Scientist: The target is a bacterial cold shock domain-containing protein.

Target sequence: MDKTAARGIVPGPSSGVIRSYTPQRPPFGGYITDDTSGKDLYVHKSAVVDAGVAGLEAGQRVTYSIVEDGFGGFKASGLAVGE

Starting antibody Fv, numbered sequentially along each chain: VH: EVQLVESGGGLIQPGGSLRLSCAASGLTFEKDYLSWVRQAPGKGLEWVSVINNLGKANYADSVKGRFTISRDNSKNTLYLQMNSLRAEDTAVYYCARIYPPPTSWGQGTLVTVSS VL: DIQMTQSPSSLSASVGDRVTITCQASQDIDDDLNWYQQKPGKAPKLLIYDADDLDTGVPSRFSGSGSGTDFTFTISSLQPEDIATYYCQQAKKLPITFGQGTRLEIK

Folding the sequences together gives this model.
């Protein structure tokens, strides 16, 4: 699947690559570059802990569901480390 | 590290308009959700509006149709256009970076709406 | 909308006292709760986010606890510089809402 500029973030199952993860300083989490949209999604360190993962590294692949964040935007939920 | 500086407050008559600005410095302005929160003299804090990283705006019911939030990521600046001002809009208006956590706040600018 | 109810509205305590302020949400907000300190004429200052995480540089005498609907903010040993009004704020959904505030004074 080509990584092309997306038309927008759409709720539902998705996958992406960890861009950054800094759980011990602001923003106390990380960002995922979403494969379909090409946009960054925030992930809080608590979602990583809930996935049973000790930590994340840039370049690591993950799967998740895109959900509304309650502030008029979107976030990743149901994180799982892939491949 | 994040610094937020509001400007544009002042004295205005009911029915008038003002535009507030918030100059920001920090690492990831374009990724942050930005908000206006106000505090009437001697009162508590009231959320006014938020604009997300994609430019989608949301408003408190008390200001819908009268206020417009906007952002210019190239200038690291948040705006609030306030139209049809009423006496109950009198408050100190704070600019805030509200999401992701933690939050950061400016020092506020006073808007007084009085005849 | 989610209403946030703080108790007490005002509180007077001595230096060294343990101070407790509570905040109740009208519906479940998980741990999406912030605590702010505001001194007269100043902007709110974040102390605690996500119910129990201290912001950088906040003294360890400040702490928070709770999840769901019932939250507690504690100053373990009150200091003179802690005179302020304290606010809770839910960060779960729009509209963003604050408690009515608790004014803390030193006896």
């Amino acid at each position: 699947m080509d990584k092309t500029a997306a038309r927008g973030i759409v709720p539902g199952p998705s996958s992406g690559v960890i861009r950054s993860y800094t759980p011990q300083r602001p923003p106390f989490g990380g960002y995922i570059t979403d494969d379909t949209s090409g946009k960054d999604l925030y992930v809080h360190k608590s979602a990583v802990v809930d996935a049973g993962v000790a930590g994340l590294e840039a370049g690591q692949r993950v799967t998740y569901s895109i959900v509304e964040d309650g502030f008029g935007g979107f976030k990743a939920s149901g994180l799982a480390v892939g491949e | 590290e994040v610094q937020l500086v509001e400007s544009g407050g002042g004295l205005i008559q009911p029915g008038g308009s003002l535009r507030l600005s918030c100059a920001a410095s920090g690492l990831t302005f374009e990724k942050d959700y930005l908000s206006w929160v106000r505090q009437a003299p001697g009162k508590g804090l009231e959320w006014v509006s938020v604009i997300n990283n994609l430019g989608k705006a949301n408003y408190a019911d008390s200001v819908k149709g009268r206020f417009t939030i906007s952002r210019d990521n190239s200038k690291n600046t948040l705006y609030l256009q306030m139209n049809s001002l009423r006496a109950e809009d009198t408050a100190v208006y704070y600019c805030a970076r509200i999401y992701p956590p933690p939050t950061s706040w400016g020092q506020g600018t006073l808007v007084t709406v009085s005849s | 909308d989610i209403q946030m109810t703080q108790s007490p509205s005002s509180l007077s305590a001595s230096v060294g006292d343990r101070v407790t302020i509570t905040c109740q949400a009208s519906q479940d907000i998980d741990d999406d709760l912030n605590w702010y300190q505001q001194k007269p004429g100043k902007a709110p200052k974040l102390l605690i986010y996500d119910a129990d995480d201290l912001d950088t540089g906040v003294p360890s005498r400040f702490s928070g606890s709770g999840s769901g609907t019932d939250f507690t903010f504690t100053i373990s040993s009150l200091q003179p510089e802690d005179i302020a009004t304290y606010y809770c704020q839910q960060a779960k959904k729009l509209p963003i809402t604050f408690g009515q505030g608790t004014r803390l004074e030193i006896k």

Colleague: The structures and effects here all come from computational prediction, with no binding measured.

Scientist: What's the predicted binding outcome of the first trial, light-chain Y49V and L94R?

Colleague: A large reduction. Light-chain Y49 rests against target F28, while L94 lies against target F71 and shares a backbone hydrogen bond with G70. The variant has no reliable docking arrangement. A smaller side chain by one phenylalanine and a charge by the other could each be responsible.

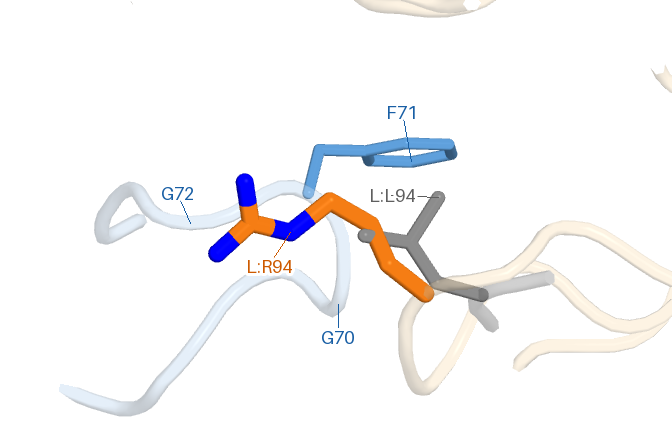
Light-chain L94R near target G70, F71 and G72, with the old side chain gray, the new one orange and target residues blue, as in all close-ups. Dashes in these pictures mark polar contacts in a single prediction; the text goes by what most predictions agree on, which may be fewer bonds.

Scientist: Compared with the working design, do heavy-chain N52D and light-chain L94A improve predicted binding?

Colleague: No, it declines sharply, and the docking is again uncertain. Heavy-chain N52 hydrogen-bonds to the backbone of target G72, and aspartate lacks its donor group. Alanine also offers target F71 less surface than leucine does. Either change could matter.

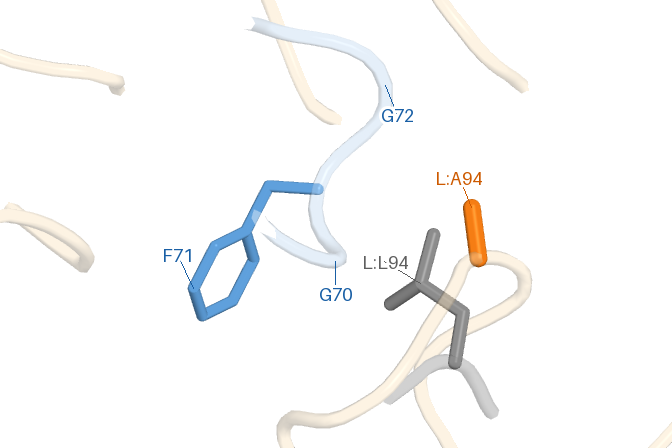
Light-chain L94A beside target G70, F71 and G72.

Scientist: Tag the prediction for heavy-chain Y33W with light-chain K92R: better, worse or tie.

Colleague: Much worse, with no dependable placement. Heavy-chain Y33 hydrogen-bonds to target D69 and nestles against D69, F71 and G73. Tryptophan is bulkier and lacks the hydroxyl. Light-chain K92 only grazes the target, so I suspect the tyrosine's loss more.

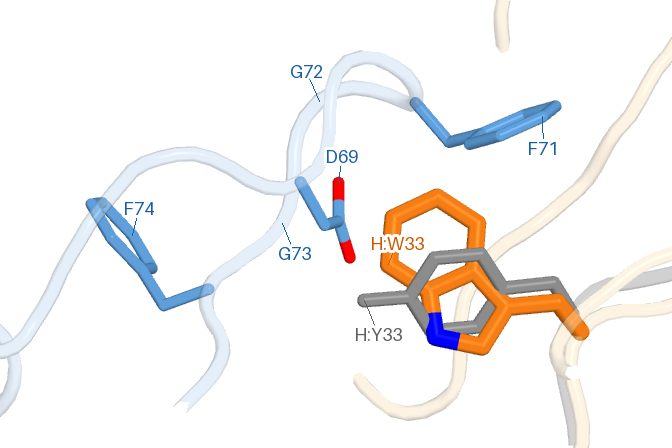
Heavy-chain Y33W with target D69, F71, G72, G73 and F74.

Scientist: What's the predicted outcome of heavy-chain P100L and light-chain D53L?

Colleague: A large reduction. Heavy-chain P100, in CDR-H3, sits against target P27 and Y42, while light-chain D53 just brushes target K45. The variant finds no convincing fit. Proline's compact ring may both suit this surface and hold the loop in shape.

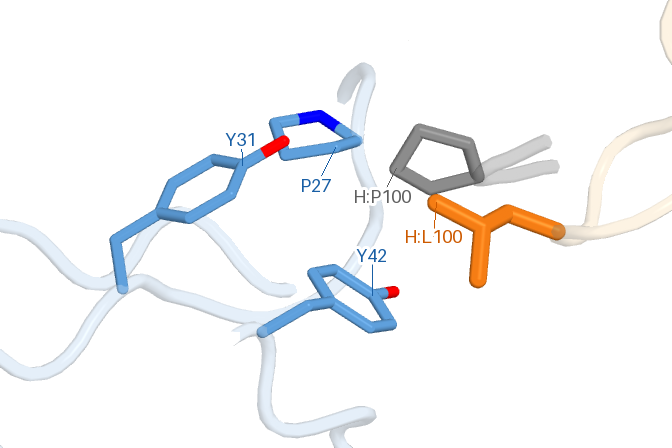
Heavy-chain P100L among target P27, Y31 and Y42.

Scientist: Do heavy-chain K31L and Y99F improve predicted binding over the working design?

Colleague: Yes, it improves, and both substitutions carry forward. In CDR-H1, K31 forms a salt bridge with target D40 but sits near the like-charged R19. Leucine gives up the bridge, avoids the repulsion and lies against target Y31 and D40. Heavy-chain F99 keeps the tyrosine's contacts with target Y42 and F71 and adds D69. The hydroxyl seems dispensable, though the credit can't be divided.

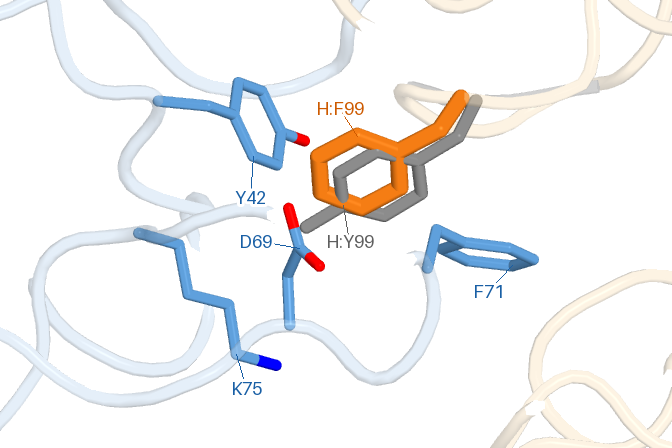
Heavy-chain Y99F with target Y42, D69, F71 and K75.

Scientist: How would you tag the prediction for heavy-chain L54E with light-chain K92L and I96L?

Colleague: Better, and this becomes the working design. Heavy-chain L54, in CDR-H2, leans on target K39. Glutamate keeps that contact and adds a salt bridge. Light-chain L92 skims target F71 as well as D69 and G70, and L96 meets F71 as isoleucine does. The charge pairing is a plausible explanation, but it isn't tested alone.

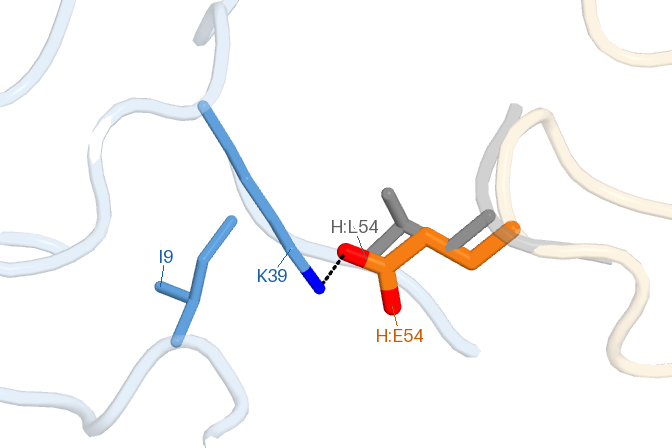
Heavy-chain L54E near target I9 and K39.

Scientist: What's the predicted outcome of heavy-chain N53Y and light-chain L92A?

Colleague: A large reduction. Heavy-chain N53 hardly reaches target D40, whereas tyrosine hydrogen-bonds to its backbone. However, light-chain A92 retains only a faint touch on target G70, and neighboring K93 loses its contact there. Looser packing along CDR-L3 may outweigh the new bond, though that only partly explains such a drop.

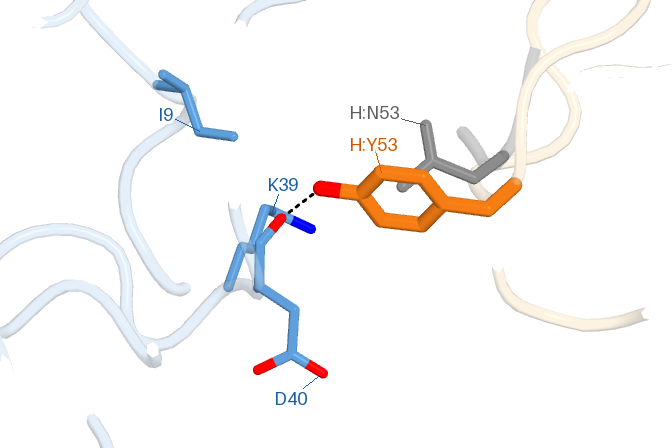
Heavy-chain N53Y with target I9, K39 and D40.

Scientist: Against the working design, do heavy-chain P101G and T103F with light-chain D32E improve predicted binding?

Colleague: Yes, it improves, and all three carry forward. Heavy-chain P101 rests on target Y42, while glycine merely grazes P27. The other substituted positions make no consistent contact before or after. Elsewhere, heavy-chain K56 gains a hydrogen bond to the backbone of target G72, and F99 settles against D69. Glycine may let CDR-H3 adjust, but the local contacts don't explain the gain.

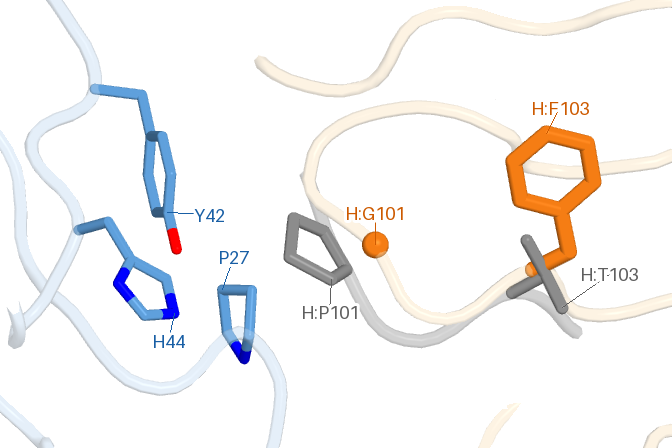
Heavy-chain P101G and T103F near target P27, Y42 and H44.

Scientist: Is the prediction better, worse or a tie for heavy-chain N52S and F99P with light-chain D55H?

Colleague: Much worse. Heavy-chain F99 now spans target Y42, D69, F71 and K75, and proline keeps only Y42. Heavy-chain S52 loses the bond to target G72. The antibody shifts, breaking the salt bridge to target K39 and pulling heavy-chain P100 off P27 and Y42. New contacts, including light-chain H55 against target F28, apparently don't compensate.

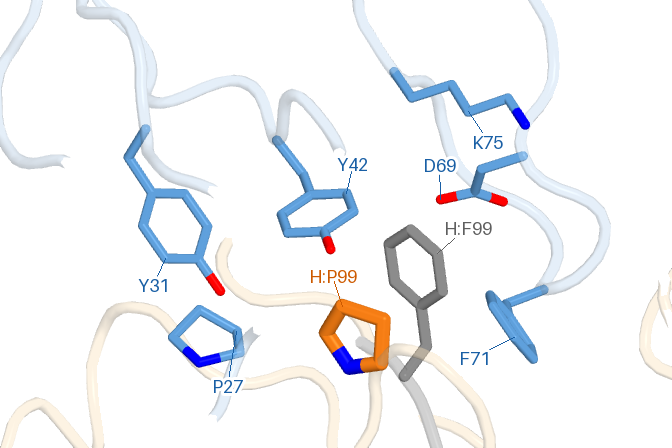
Heavy-chain F99P with target P27, Y31, Y42, D69, F71 and K75.

Scientist: What's the predicted outcome of heavy-chain L31F and light-chain L92F?

Colleague: A reduction. Heavy-chain F31 keeps target Y31 but trades D40 for R19, and light-chain F92 only brushes G70. Heavy-chain F103 and light-chain A91 gain contact with target F71, yet heavy-chain N52 loses its bond to G72, and light-chain Y49 and K93 leave F28 and G70. The larger rings may disturb the fit elsewhere.

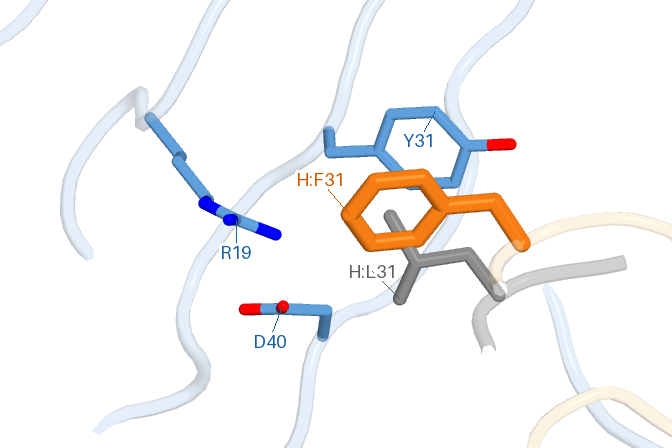
Heavy-chain L31F beside target R19, Y31 and D40.

Scientist: Do heavy-chain K56P, R97S and P102I improve on the working design's predicted binding?

Colleague: No, it declines steeply. Proline at 56 cannot donate the hydrogen bond to target G72, S97 loses a slight touch on P27, and I102 keeps F28 but loses P26. Heavy-chain F99 also leaves target D69 and F71, and P100 leaves P27. CDR-H3 seems to lose its seating, despite new light-chain contacts with target F28 and K45.

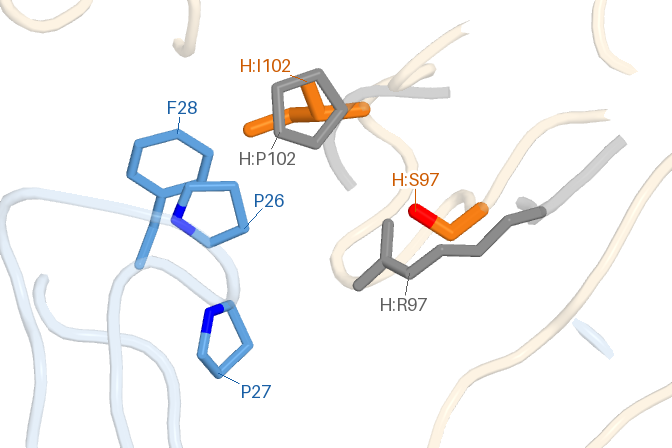
Heavy-chain P102I and R97S near target P26, P27 and F28.

Scientist: Tag the prediction for heavy-chain L31V and E54I.

Colleague: Much worse. The shorter valine keeps target Y31 but not D40. Isoleucine touches target A5 and gives up the salt bridge with K39, while heavy-chain F99 slips off D69. This fits a preference for an acid opposite the lysine, although the valine could contribute too.

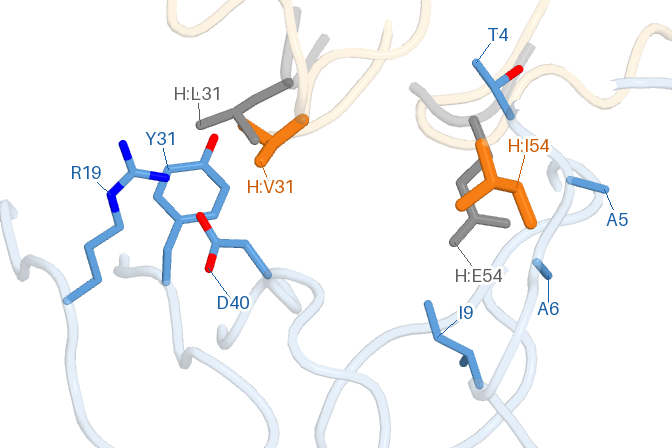
Heavy-chain E54I and L31V with target T4, A5, A6, I9, R19, Y31 and D40.

Scientist: What's the predicted outcome of heavy-chain F99L and light-chain L92I?

Colleague: A large reduction. Heavy-chain L99 holds target F71 but loses Y42, D69 and K75, and heavy-chain K56 loses its bond to G72. Light-chain I92 makes the same glancing contacts as leucine. That points toward position 99, where being hydrophobic seems insufficient without a broad, flat ring.

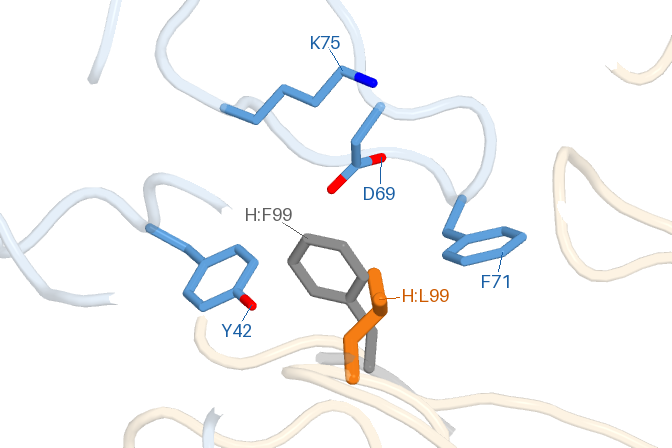
Heavy-chain F99L among target Y42, D69, F71 and K75.

Scientist: Compared with the working design, do heavy-chain F99T and P100H with light-chain A91G improve predicted binding?

Colleague: No, it falls a long way. Heavy-chain T99 reaches only target F71, and H100 keeps Y42 but exchanges P27 for Y31. Light-chain 91 skims F71 either way. Heavy-chain K56 and light-chain K93 also lose their holds on target G72 and G70. Threonine is probably too small to replace the ring.

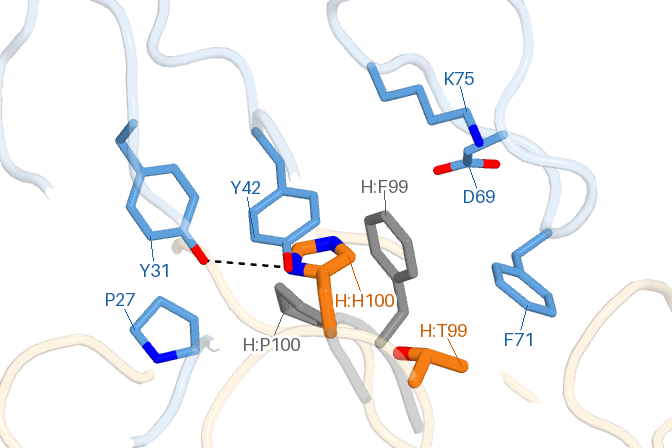
Heavy-chain F99T and P100H with target P27, Y31, Y42, D69, F71 and K75.

Scientist: Which tag fits the prediction for heavy-chain L31D, F99E and G101L?

Colleague: Much worse, with no trustworthy complex. The substitutions put acids where heavy-chain L31 meets target D40 and F99 meets target D69, so repulsion is plausible. Leucine also adds bulk where heavy-chain G101 grazes target P27. These effects can't be separated.

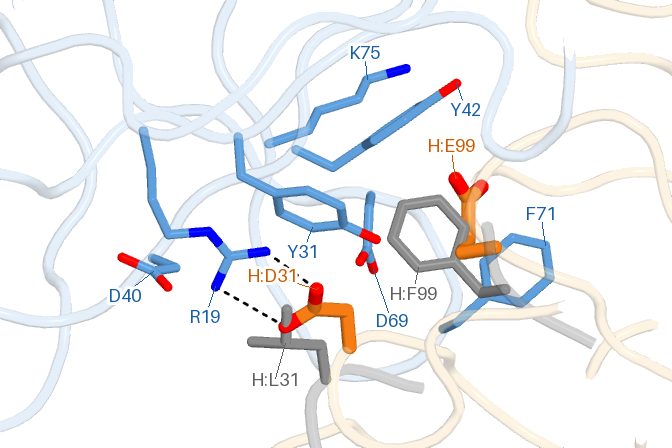
Heavy-chain F99E and L31D with target R19, Y31, D40, Y42, D69, F71 and K75.

Scientist: What's the predicted outcome of heavy-chain F99V and light-chain A91G?

Colleague: A large reduction. Valine retains only target F71, light-chain G91 still just brushes it, and heavy-chain K56 loses its bond to G72. Hydrogen bonds appear from heavy-chain Y33 to the target F74 backbone and from light-chain D50 to target H44, but they don't seem to make up for the missing ring.

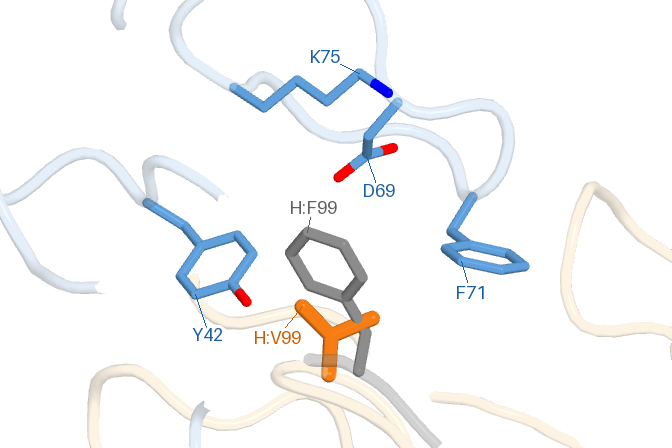
Heavy-chain F99V beside target Y42, D69, F71 and K75.

Scientist: Do heavy-chain Y33H and P102S with light-chain L92Y improve predicted binding over the working design?

Colleague: No, it declines greatly, and the placement becomes uncertain. Histidine may be too short to reproduce heavy-chain Y33's bond to target D69. Serine removes the proline ring lying against target P26 and F28, and light-chain Y92 adds bulk beside G70. Any of these could unsettle the complex.

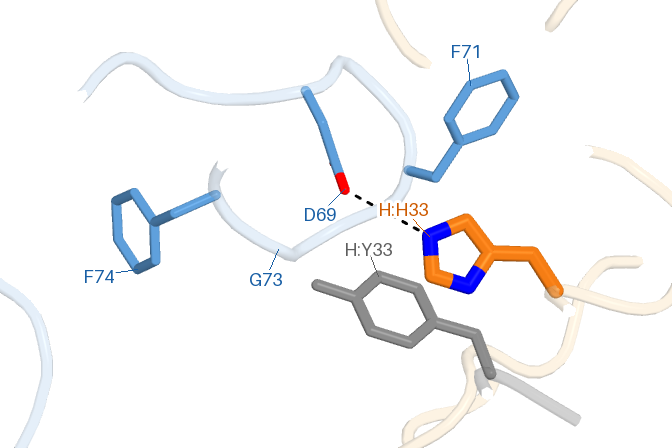
Heavy-chain Y33H with target D69, F71, G73 and F74.

Scientist: Tag the prediction for heavy-chain L31Q and D32I with light-chain A91N.

Colleague: Worse. Heavy-chain Q31 keeps target Y31 but loses D40, and I32 loses the aspartate's faint touch on Y31. Light-chain N91, like alanine, scarcely meets target F71. Thinner contact from CDR-H1 may account for the decline.

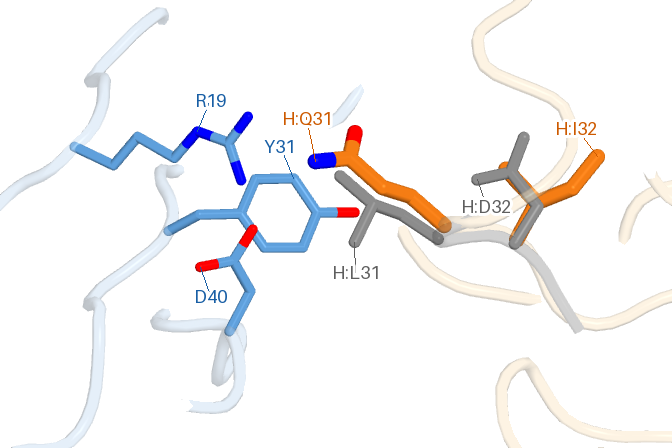
Heavy-chain L31Q and D32I near target R19, Y31 and D40.

Scientist: Which design comes out best overall?

Colleague: The one carrying heavy-chain K31L, L54E, Y99F, P101G and T103F with light-chain D32E, K92L and I96L. It is predicted to bind far better than the start, with a confidently modelled interface.

Its sequence is: VH: EVQLVESGGGLIQPGGSLRLSCAASGLTFELDYLSWVRQAPGKGLEWVSVINNEGKANYADSVKGRFTISRDNSKNTLYLQMNSLRAEDTAVYYCARIFPGPFSWGQGTLVTVSS VL: DIQMTQSPSSLSASVGDRVTITCQASQDIDDELNWYQQKPGKAPKLLIYDADDLDTGVPSRFSGSGSGTDFTFTISSLQPEDIATYYCQQALKLPLTFGQGTRLEIK

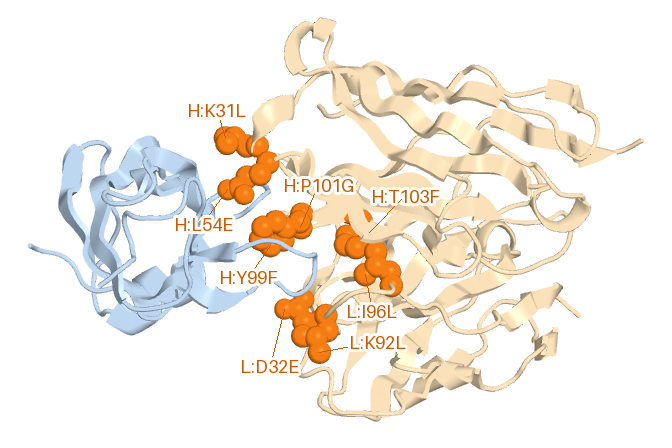
The whole final complex, with the target pale blue, the binder pale orange and side chains that differ from the start as orange spheres.

Scientist: So what does this target want from a binder?

Colleague: The predictions favor close packing around target F71, supplied by heavy-chain Y33 and F99 and light-chain L94 and L96. An aromatic ring at heavy-chain 99 spans from there to target Y42, and every variant with a nonaromatic residue in its place fares far worse. Heavy-chain P100 and P102 and light-chain Y49 provide rings against the target's P26 to F28 loop.

The favored polar contacts are heavy-chain Y33 to target D69, heavy-chain N52 and K56 to the G72 backbone, light-chain L94's backbone to G70, and heavy-chain E54 opposite K39. At heavy-chain 31, a midsized nonpolar leucine suits target Y31 and D40.

The predictions argue against shrinking heavy-chain 99, replacing heavy-chain Y33 or the prolines at 100 and 102, removing the hydrogen-bond donors near target G72, or putting acids beside target D40 and D69. Since the substitutions all come in groups, each preference for a single position remains an inference.